Side-chain recognition between a minibinder and a glutaredoxin

The target was a glutaredoxin from Cyanophyceae.

Target sequence: MKITVVKKMKADGTLCRKSANVIDDLNRLGLVDQIDEFVVAEEHEPTSQGIALALKHNVDAAPFFIVEEGDSTRVYTTYFLFLKEIFNQEVSEDDEIAEIMAQNPDLSFI

Starting binder sequence: NEAEEAEMAEGMDFAELFIYLGRKAESPEEKMRYYLTVYLMARNALLAGTGGAKAMREYEEAERQLEELAKQLQ

Here is the predicted structure of the unmutated complex.
Amino acid sequence: MKITVVKKMKADGTLCRKSANVIDDLNRLGLVDQIDEFVVAEEHEPTSQGIALALKHNVDAAPFFIVEEGDSTRVYTTYFLFLKEIFNQEVSEDDEIAEIMAQNPDLSFI
Amino acid sequence: NEAEEAEMAEGMDFAELFIYLGRKAESPEEKMRYYLTVYLMARNALLAGTGGAKAMREYEEAERQLEELAKQLQ
């Protein structure tokens, strides 16, 4: 199983807030060593490797998570779902729902 | 200023960001790199059936900008 985390980097060379929060949380959980590759999507450089992966997988924002196992590839755009399914972490349902709602503002009226 | 731009960019998805940067860019070559990426992302979303009205608007904006840039670079 190969796990790739795509993180978004600002023009000044620092991580975007959502990507930095994900990396900090992975560190807090002791899971960084289980990530095989970190790839950068540079927000000012559309030819960066992270943007190429986003195009390949039809992903519209970073951070996102690519999990390859044999011939199968799964792509997660929700961090808490990635934690729950890949690392079997206990994730608050309220936190997971909040993340989904933030990523899908159209759902807020349902 | 750079701090305000960083805060705005934080809230954008890739297509929104590259449209914003494409509008700001001064060289036709730089604009083309941004709008070509928008075009491809929006097209992929439309072909996958996931993009809706937003992807259609982004596709049309990118197509319009790329057509204009092609005239300028000839």

Every structure and binding outcome described here was computed, and none was measured.

The first variant carried the binder substitutions Glu10Gln, Met41Tyr and Thr50Gln and was predicted to be very harmful. Glu10, in helix 1, had hydrogen-bonded to the backbone of target Arg17 and Lys18. Met41, in helix 3, had rested on target Leu55, while loop residue Thr50 grazed target Asn58. No reliable binding pose emerged, leaving the cause unresolved.

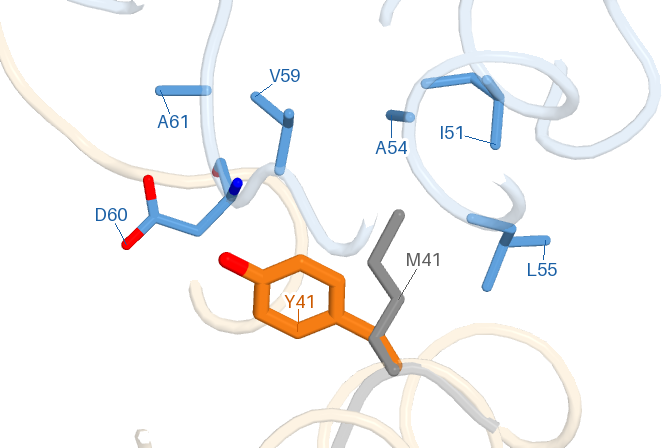
Met41Tyr overlaid on the earlier pose near target Ile51, Ala54 and Leu55, with the old side chain gray, the new one orange and target residues blue. Dashes in these pictures mark polar contacts in a single prediction; the text follows the consensus of the predictions, so the two can differ.

Leu21Asp, Arg33Ala and Thr37Val together were predicted to be helpful. In helix 2, Asp21 hydrogen-bonded to target His44, which leucine had only brushed. In helix 3, Val37 kept threonine's contact with target Pro46 and added Ile51, a nonpolar setting that plausibly favored a methyl over a hydroxyl. Ala33, like the arginine, scarcely reached Pro46. Their separate contributions were unknown, and all three were carried forward in the best design so far.

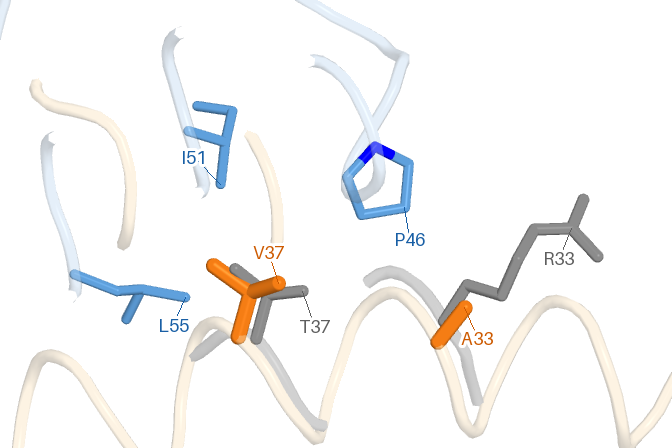
Thr37Val and Arg33Ala with target Pro46, Ile51 and Leu55.

A large harmful effect was predicted for Glu10Phe, Asp13Ala and Asn44Asp. Phenylalanine could not supply Glu10's hydrogen bonds, and Asp44 placed a charge where helix 3 had met target Asn58. Alanine removed a loop charge near target Asp60, but without a dependable pose any benefit was hidden.

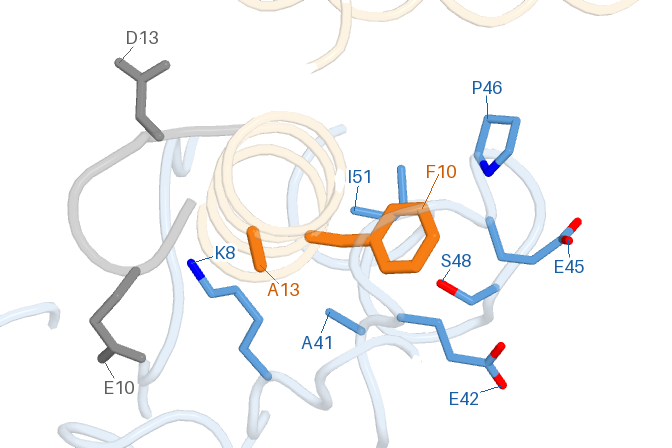
Glu10Phe and Asp13Ala overlaid on the earlier pose, with target Lys8, Ala41 and Pro46.

Combining Ala9Glu, Tyr34Ala and Asn44Ile was predicted to be severely harmful. Tyr34, in helix 3, had packed against target Pro46 and hydrogen-bonded to the backbone of target His44, roles alanine could not fill. Glu9 brought an acid into helix 1 near target Glu43, and Ile44 replaced the amide beside target Asn58. The complex could not be modelled with confidence.

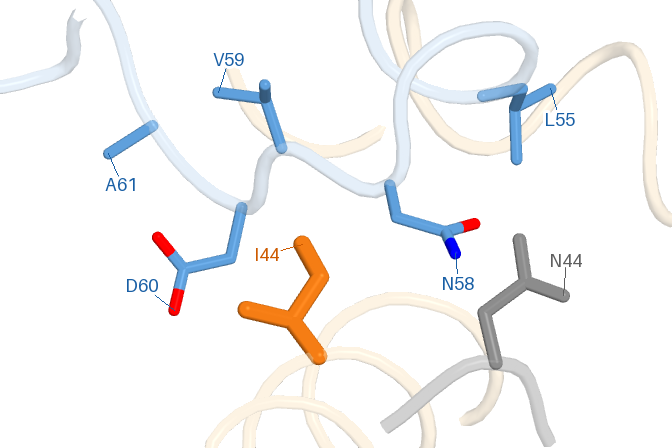
Asn44Ile overlaid on the earlier pose, with target Leu55, Asn58 and Val59.

Phe14Tyr alone was predicted to be harmful. Phe14, in helix 2, sat among target Ala41, Ile51, Ala54, Asp60, Ala61 and Ala62, with a backbone-to-backbone hydrogen bond to Asp60. Tyrosine kept that bond, reached target Lys8 and bonded to the Ala41 backbone, but lost its packing on Ala54 and Asp60. The largely nonpolar site seemingly accommodated a plain ring better.

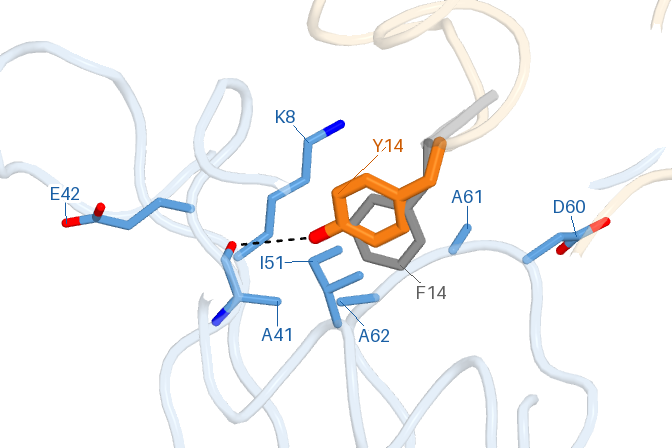
Phe14Tyr with target Lys8, Ala41, Ile51 and Asp60.

The charge reversal Asp21Arg was predicted to be harmless, leaving the design about level. Arginine gave up the hydrogen bond to target His44 but formed a salt bridge with target Glu43 and bonded to its backbone, while binder Phe18 lost contact with target His44 and Glu45. One set of interactions apparently offset another, and Asp21 stayed.

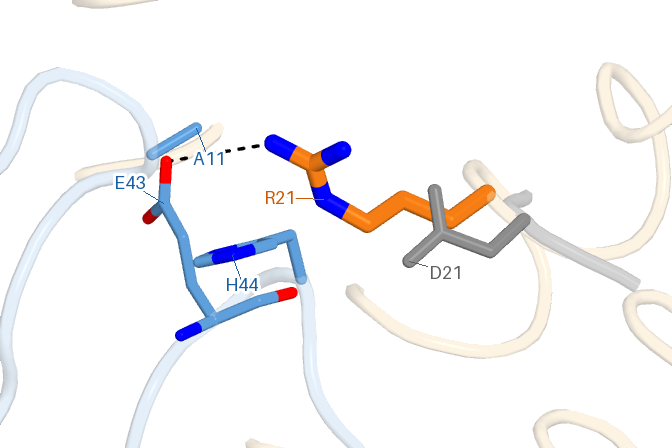
Asp21Arg with target Glu43 and His44.

For Glu10Ala, Asp21Glu and Met41Phe, the predicted effect was harmful. Ala10 lost the hydrogen bonds to the backbone of target Arg17 and Lys18, and the salt bridge from binder Glu7 to Arg17 also disappeared. The longer Glu21 no longer engaged target His44. Phe41 spread across target Ile51, Ala54 and Leu55, but the polar losses may have outweighed this extra packing.

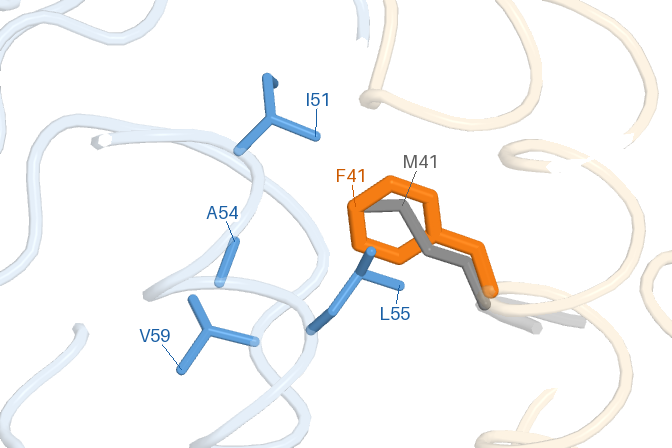
Met41Phe with target Ile51, Ala54 and Leu55.

Ala48Ser, in helix 3, was predicted to be harmless. Alanine had made no consistent target contact, and serine only skimmed target Asn58, suggesting a position too peripheral for a hydroxyl to matter. The substitution was not kept.

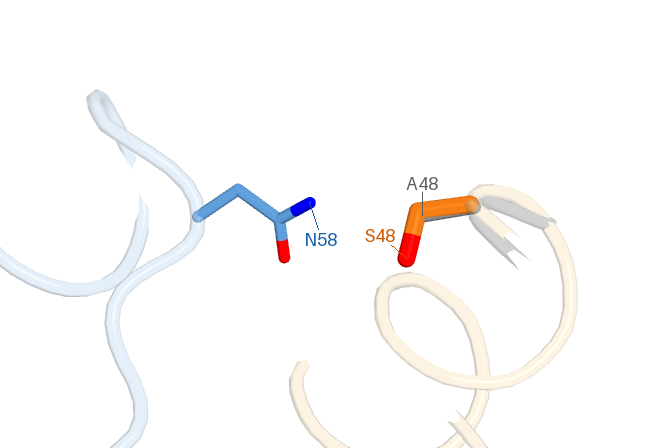
Ala48Ser near target Asn58, with the old binder overlaid on the new pose.

On its own, Tyr34Glu was predicted to be highly harmful. No credible pose remained. A flexible, charged side chain was probably a poor replacement for a ring that both covered target Pro46 and presented a hydroxyl to the backbone of target His44.

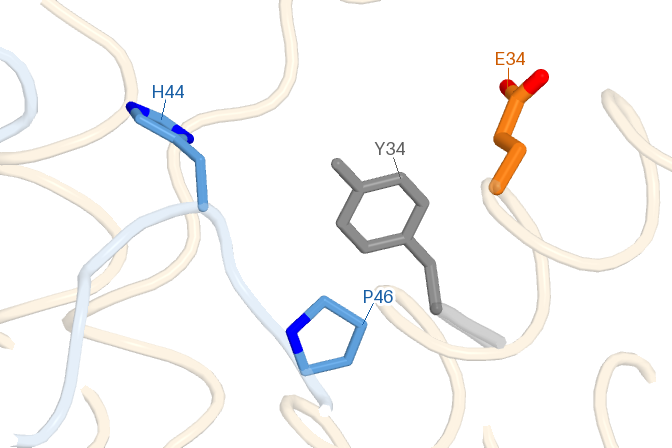
Tyr34Glu overlaid on the earlier pose, with target His44 and Pro46.

Glu7Asp, Glu10Lys and Met12Lys were jointly predicted to be harmful. In helix 1, the shorter Asp7 lost the salt bridge to target Arg17, and Lys10 made no stable contact, as might be expected of a cation facing target Arg17 and Lys18. In the loop, Lys12 lost the backbone hydrogen bond that Met12 had made to target Lys8.

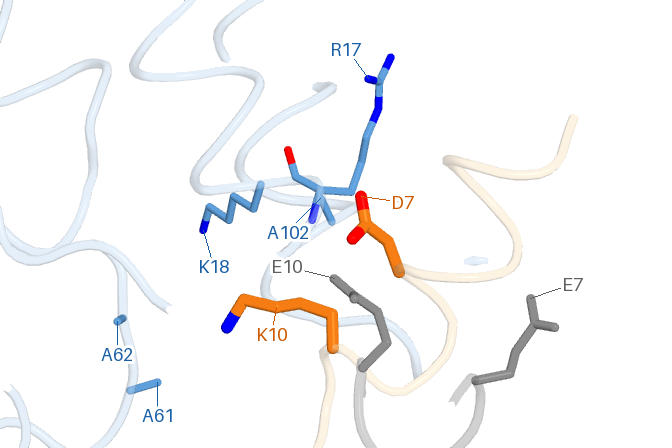
Glu10Lys and Glu7Asp near target Arg17 and Lys18, with the old binder overlaid on the new pose.

The set Asp13Tyr, Leu17Asn and Phe18Leu was predicted to be strongly harmful. Phe18, in helix 2, had lain against target His44, Glu45, Pro46 and Ile51, a broad surface that leucine might cover poorly. Its neighbor Leu17, which had lightly touched target Lys8 and Glu43, became polar, and Tyr13 added bulk near target Asp60. The pose was too uncertain to apportion blame.

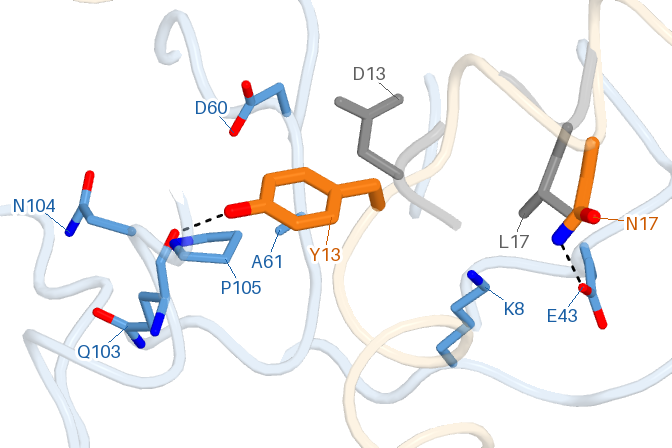
Asp13Tyr and Leu17Asn with target Lys8, Glu43 and Asp60.

With Asp21Thr, Tyr34Trp and Met41Val, the prediction was very harmful. The substitutions replaced the binder's hydrogen-bond partners for target His44 and shortened a side chain that had reached target Leu55. No trustworthy pose showed what the new residues did.

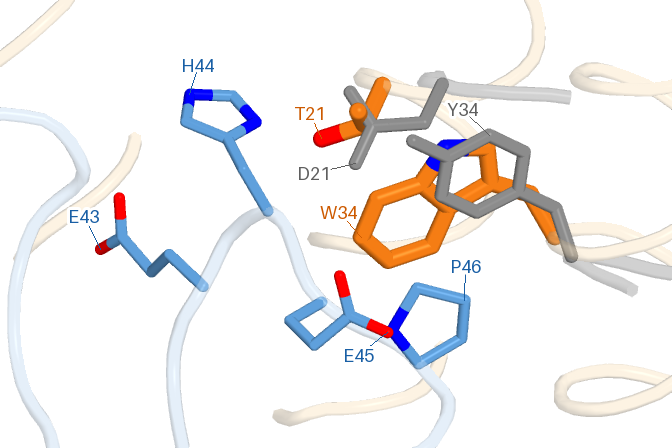
Tyr34Trp and Asp21Thr with target Glu43, His44 and Pro46.

Leu40Val, in helix 3, was predicted to be harmful. Both residues packed against target Leu55, so the contacts did not explain the difference. Valine's shorter reach or weaker preference for helices might have contributed.

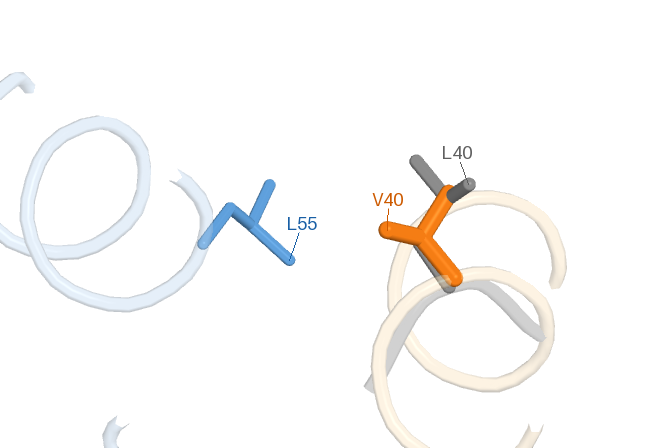
Leu40Val with target Leu55.

Gly11Arg, Asp13Thr and Tyr39Leu were predicted to be helpful as a group. Thr13 packed against target Asp60, where aspartate had brought two negative charges together, and binder Asn44 gained a hydrogen bond to the backbone of target Leu55. Positions 11 and 39, in helices 1 and 3, made no steady target contact before or after. Relief of repulsion was plausible, although replacing glycine could also have stabilized helix 1. This variant became the best design so far.

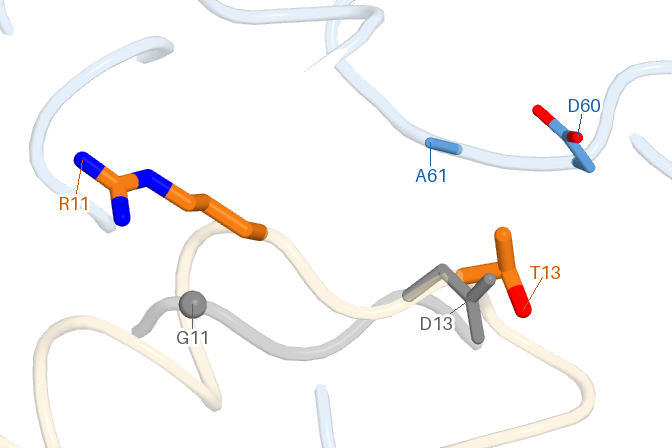
Asp13Thr and Gly11Arg with target Asp60 and Ala61.

Tyr34Trp by itself was predicted to be markedly harmful. Tryptophan spread over target Glu43, His44, Glu45 and Pro46, yet the hydrogen bond to the His44 backbone vanished and binder Phe18 lost contact with His44 and Glu45. Together with Tyr34Glu, this suggested that the site depended on tyrosine's particular combination of ring size and hydroxyl.

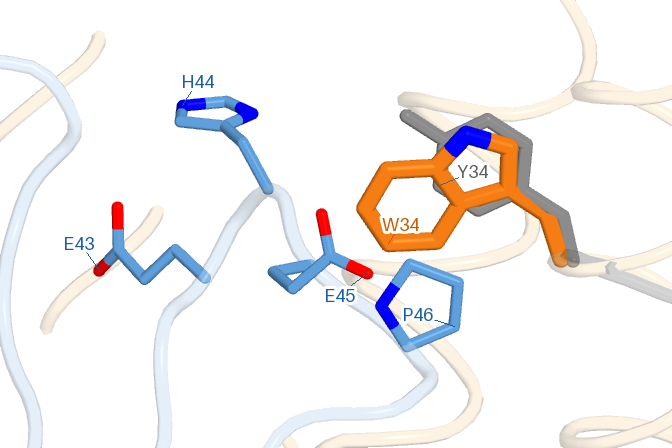
Tyr34Trp with target Glu43, His44, Glu45 and Pro46.

Met12Ile, Leu40Asp and Met41Ile were predicted to be seriously harmful in combination. Met12 had only grazed target Lys8 in this background, whereas Leu40 and Met41 both packed on target Leu55. A charge against that nonpolar side chain was a likely liability, though no convincing pose supported the inference.

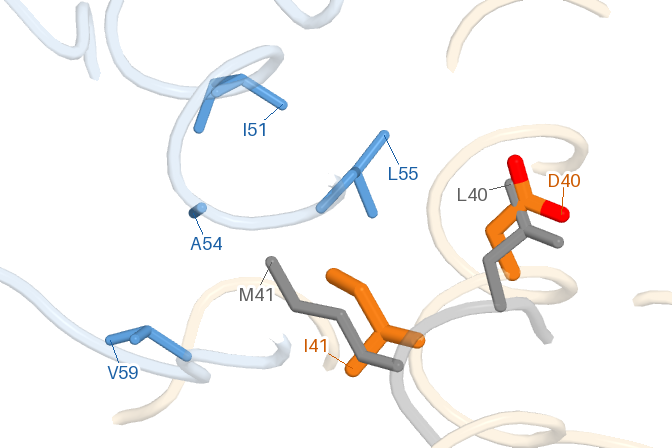
Met41Ile and Leu40Asp with target Ile51, Ala54 and Leu55.

The variant bearing Glu10Arg, Met12Lys and Val37Ala was predicted to be very harmful. It put a positive charge where glutamate had met target Arg17 and Lys18, added another near target Lys8, and trimmed the side chain that had touched target Pro46 and Ile51. Repulsion and lost packing were both possible, but the binder could not be placed reliably.

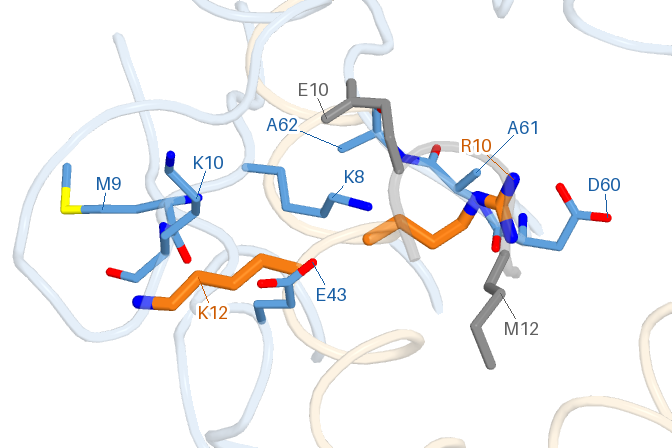
Glu10Arg and Met12Lys overlaid on the earlier pose, with target Lys8, Lys10 and Asp60.

Ala9Ile, in helix 1, was predicted to be helpful. Alanine had hardly reached target Lys8 and Glu43, whereas isoleucine packed against target Glu43 and His44. The larger side chain probably filled unused space, since even polar residues offer carbon surfaces for packing. Ile9 joined the best design so far.

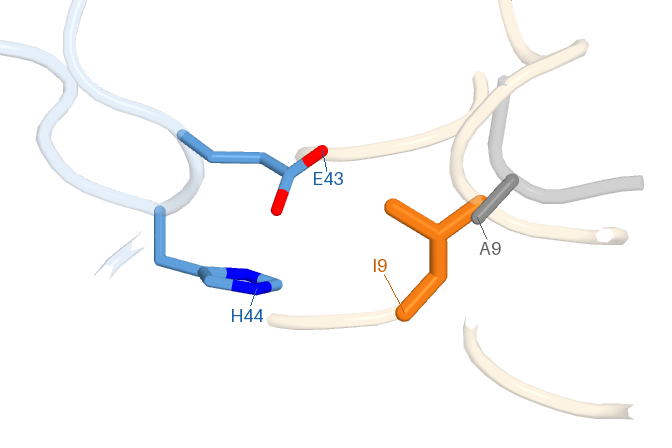
Ala9Ile with target Glu43 and His44.

Leu17Tyr, Phe18Trp and Ala33Val together were predicted to be strongly harmful. Tyr17 hydrogen-bonded to target His44, Trp18 bonded to the backbone of target Glu43, and Val33 packed on target Pro46. However, position 18 lost target His44 and Glu45, Ile9 lost its packing, and Asp21 no longer packed on His44. The larger residues may have crowded out established contacts.

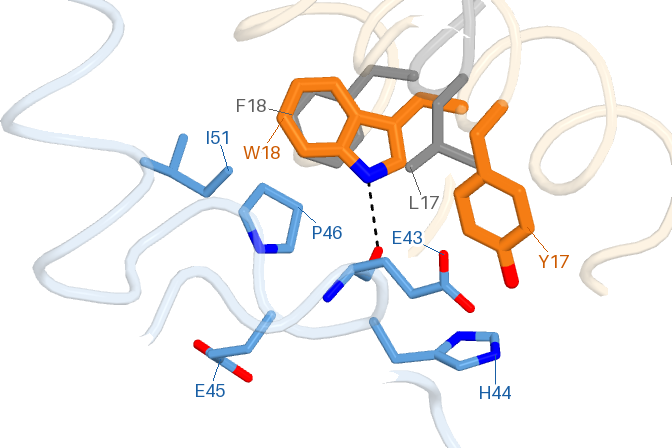
Phe18Trp and Leu17Tyr with target Glu43, His44, Pro46 and Ile51.

The best design overall carried Ala9Ile, Gly11Arg, Asp13Thr, Leu21Asp, Arg33Ala, Thr37Val and Tyr39Leu. It was predicted to be a large improvement on the start, with a confidently modelled interface.

Final binder sequence: NEAEEAEMIERMTFAELFIYDGRKAESPEEKMAYYLVVLLMARNALLAGTGGAKAMREYEEAERQLEELAKQLQ

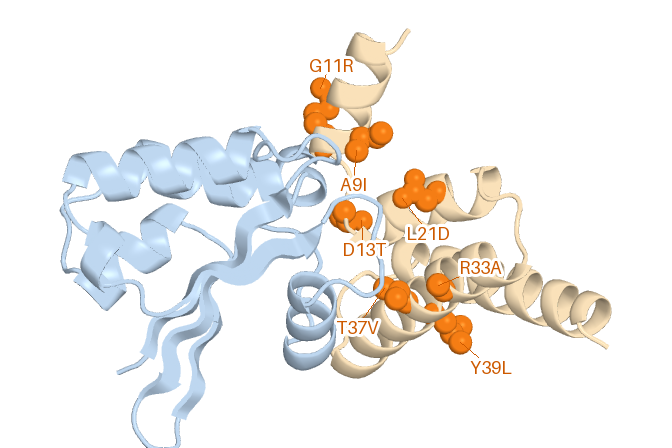
The final complex, with the target pale blue, the binder pale orange and side chains that differ from the start as orange spheres.

The predictions favored a binder with phenylalanine at 14 in the site around target Ile51 and Ala61, tyrosine at 34 against target His44 and Pro46, isoleucine at 9 beside target Glu43 and His44, and leucine at 40 on target Leu55. Single substitutions supported each choice. Grouped substitutions, less conclusively, favored glutamates at 7 and 10 facing target Arg17, uncharged threonine at 13 beside target Asp60, and nonpolar packing from binder Phe18, Val37 and Met41. Position 21 accepted either aspartate or arginine. The predictions argued against a hydroxyl on the ring at 14, an acid or larger ring at 34, valine at 40, and probably positive charge at 10 or added bulk around 17 and 18.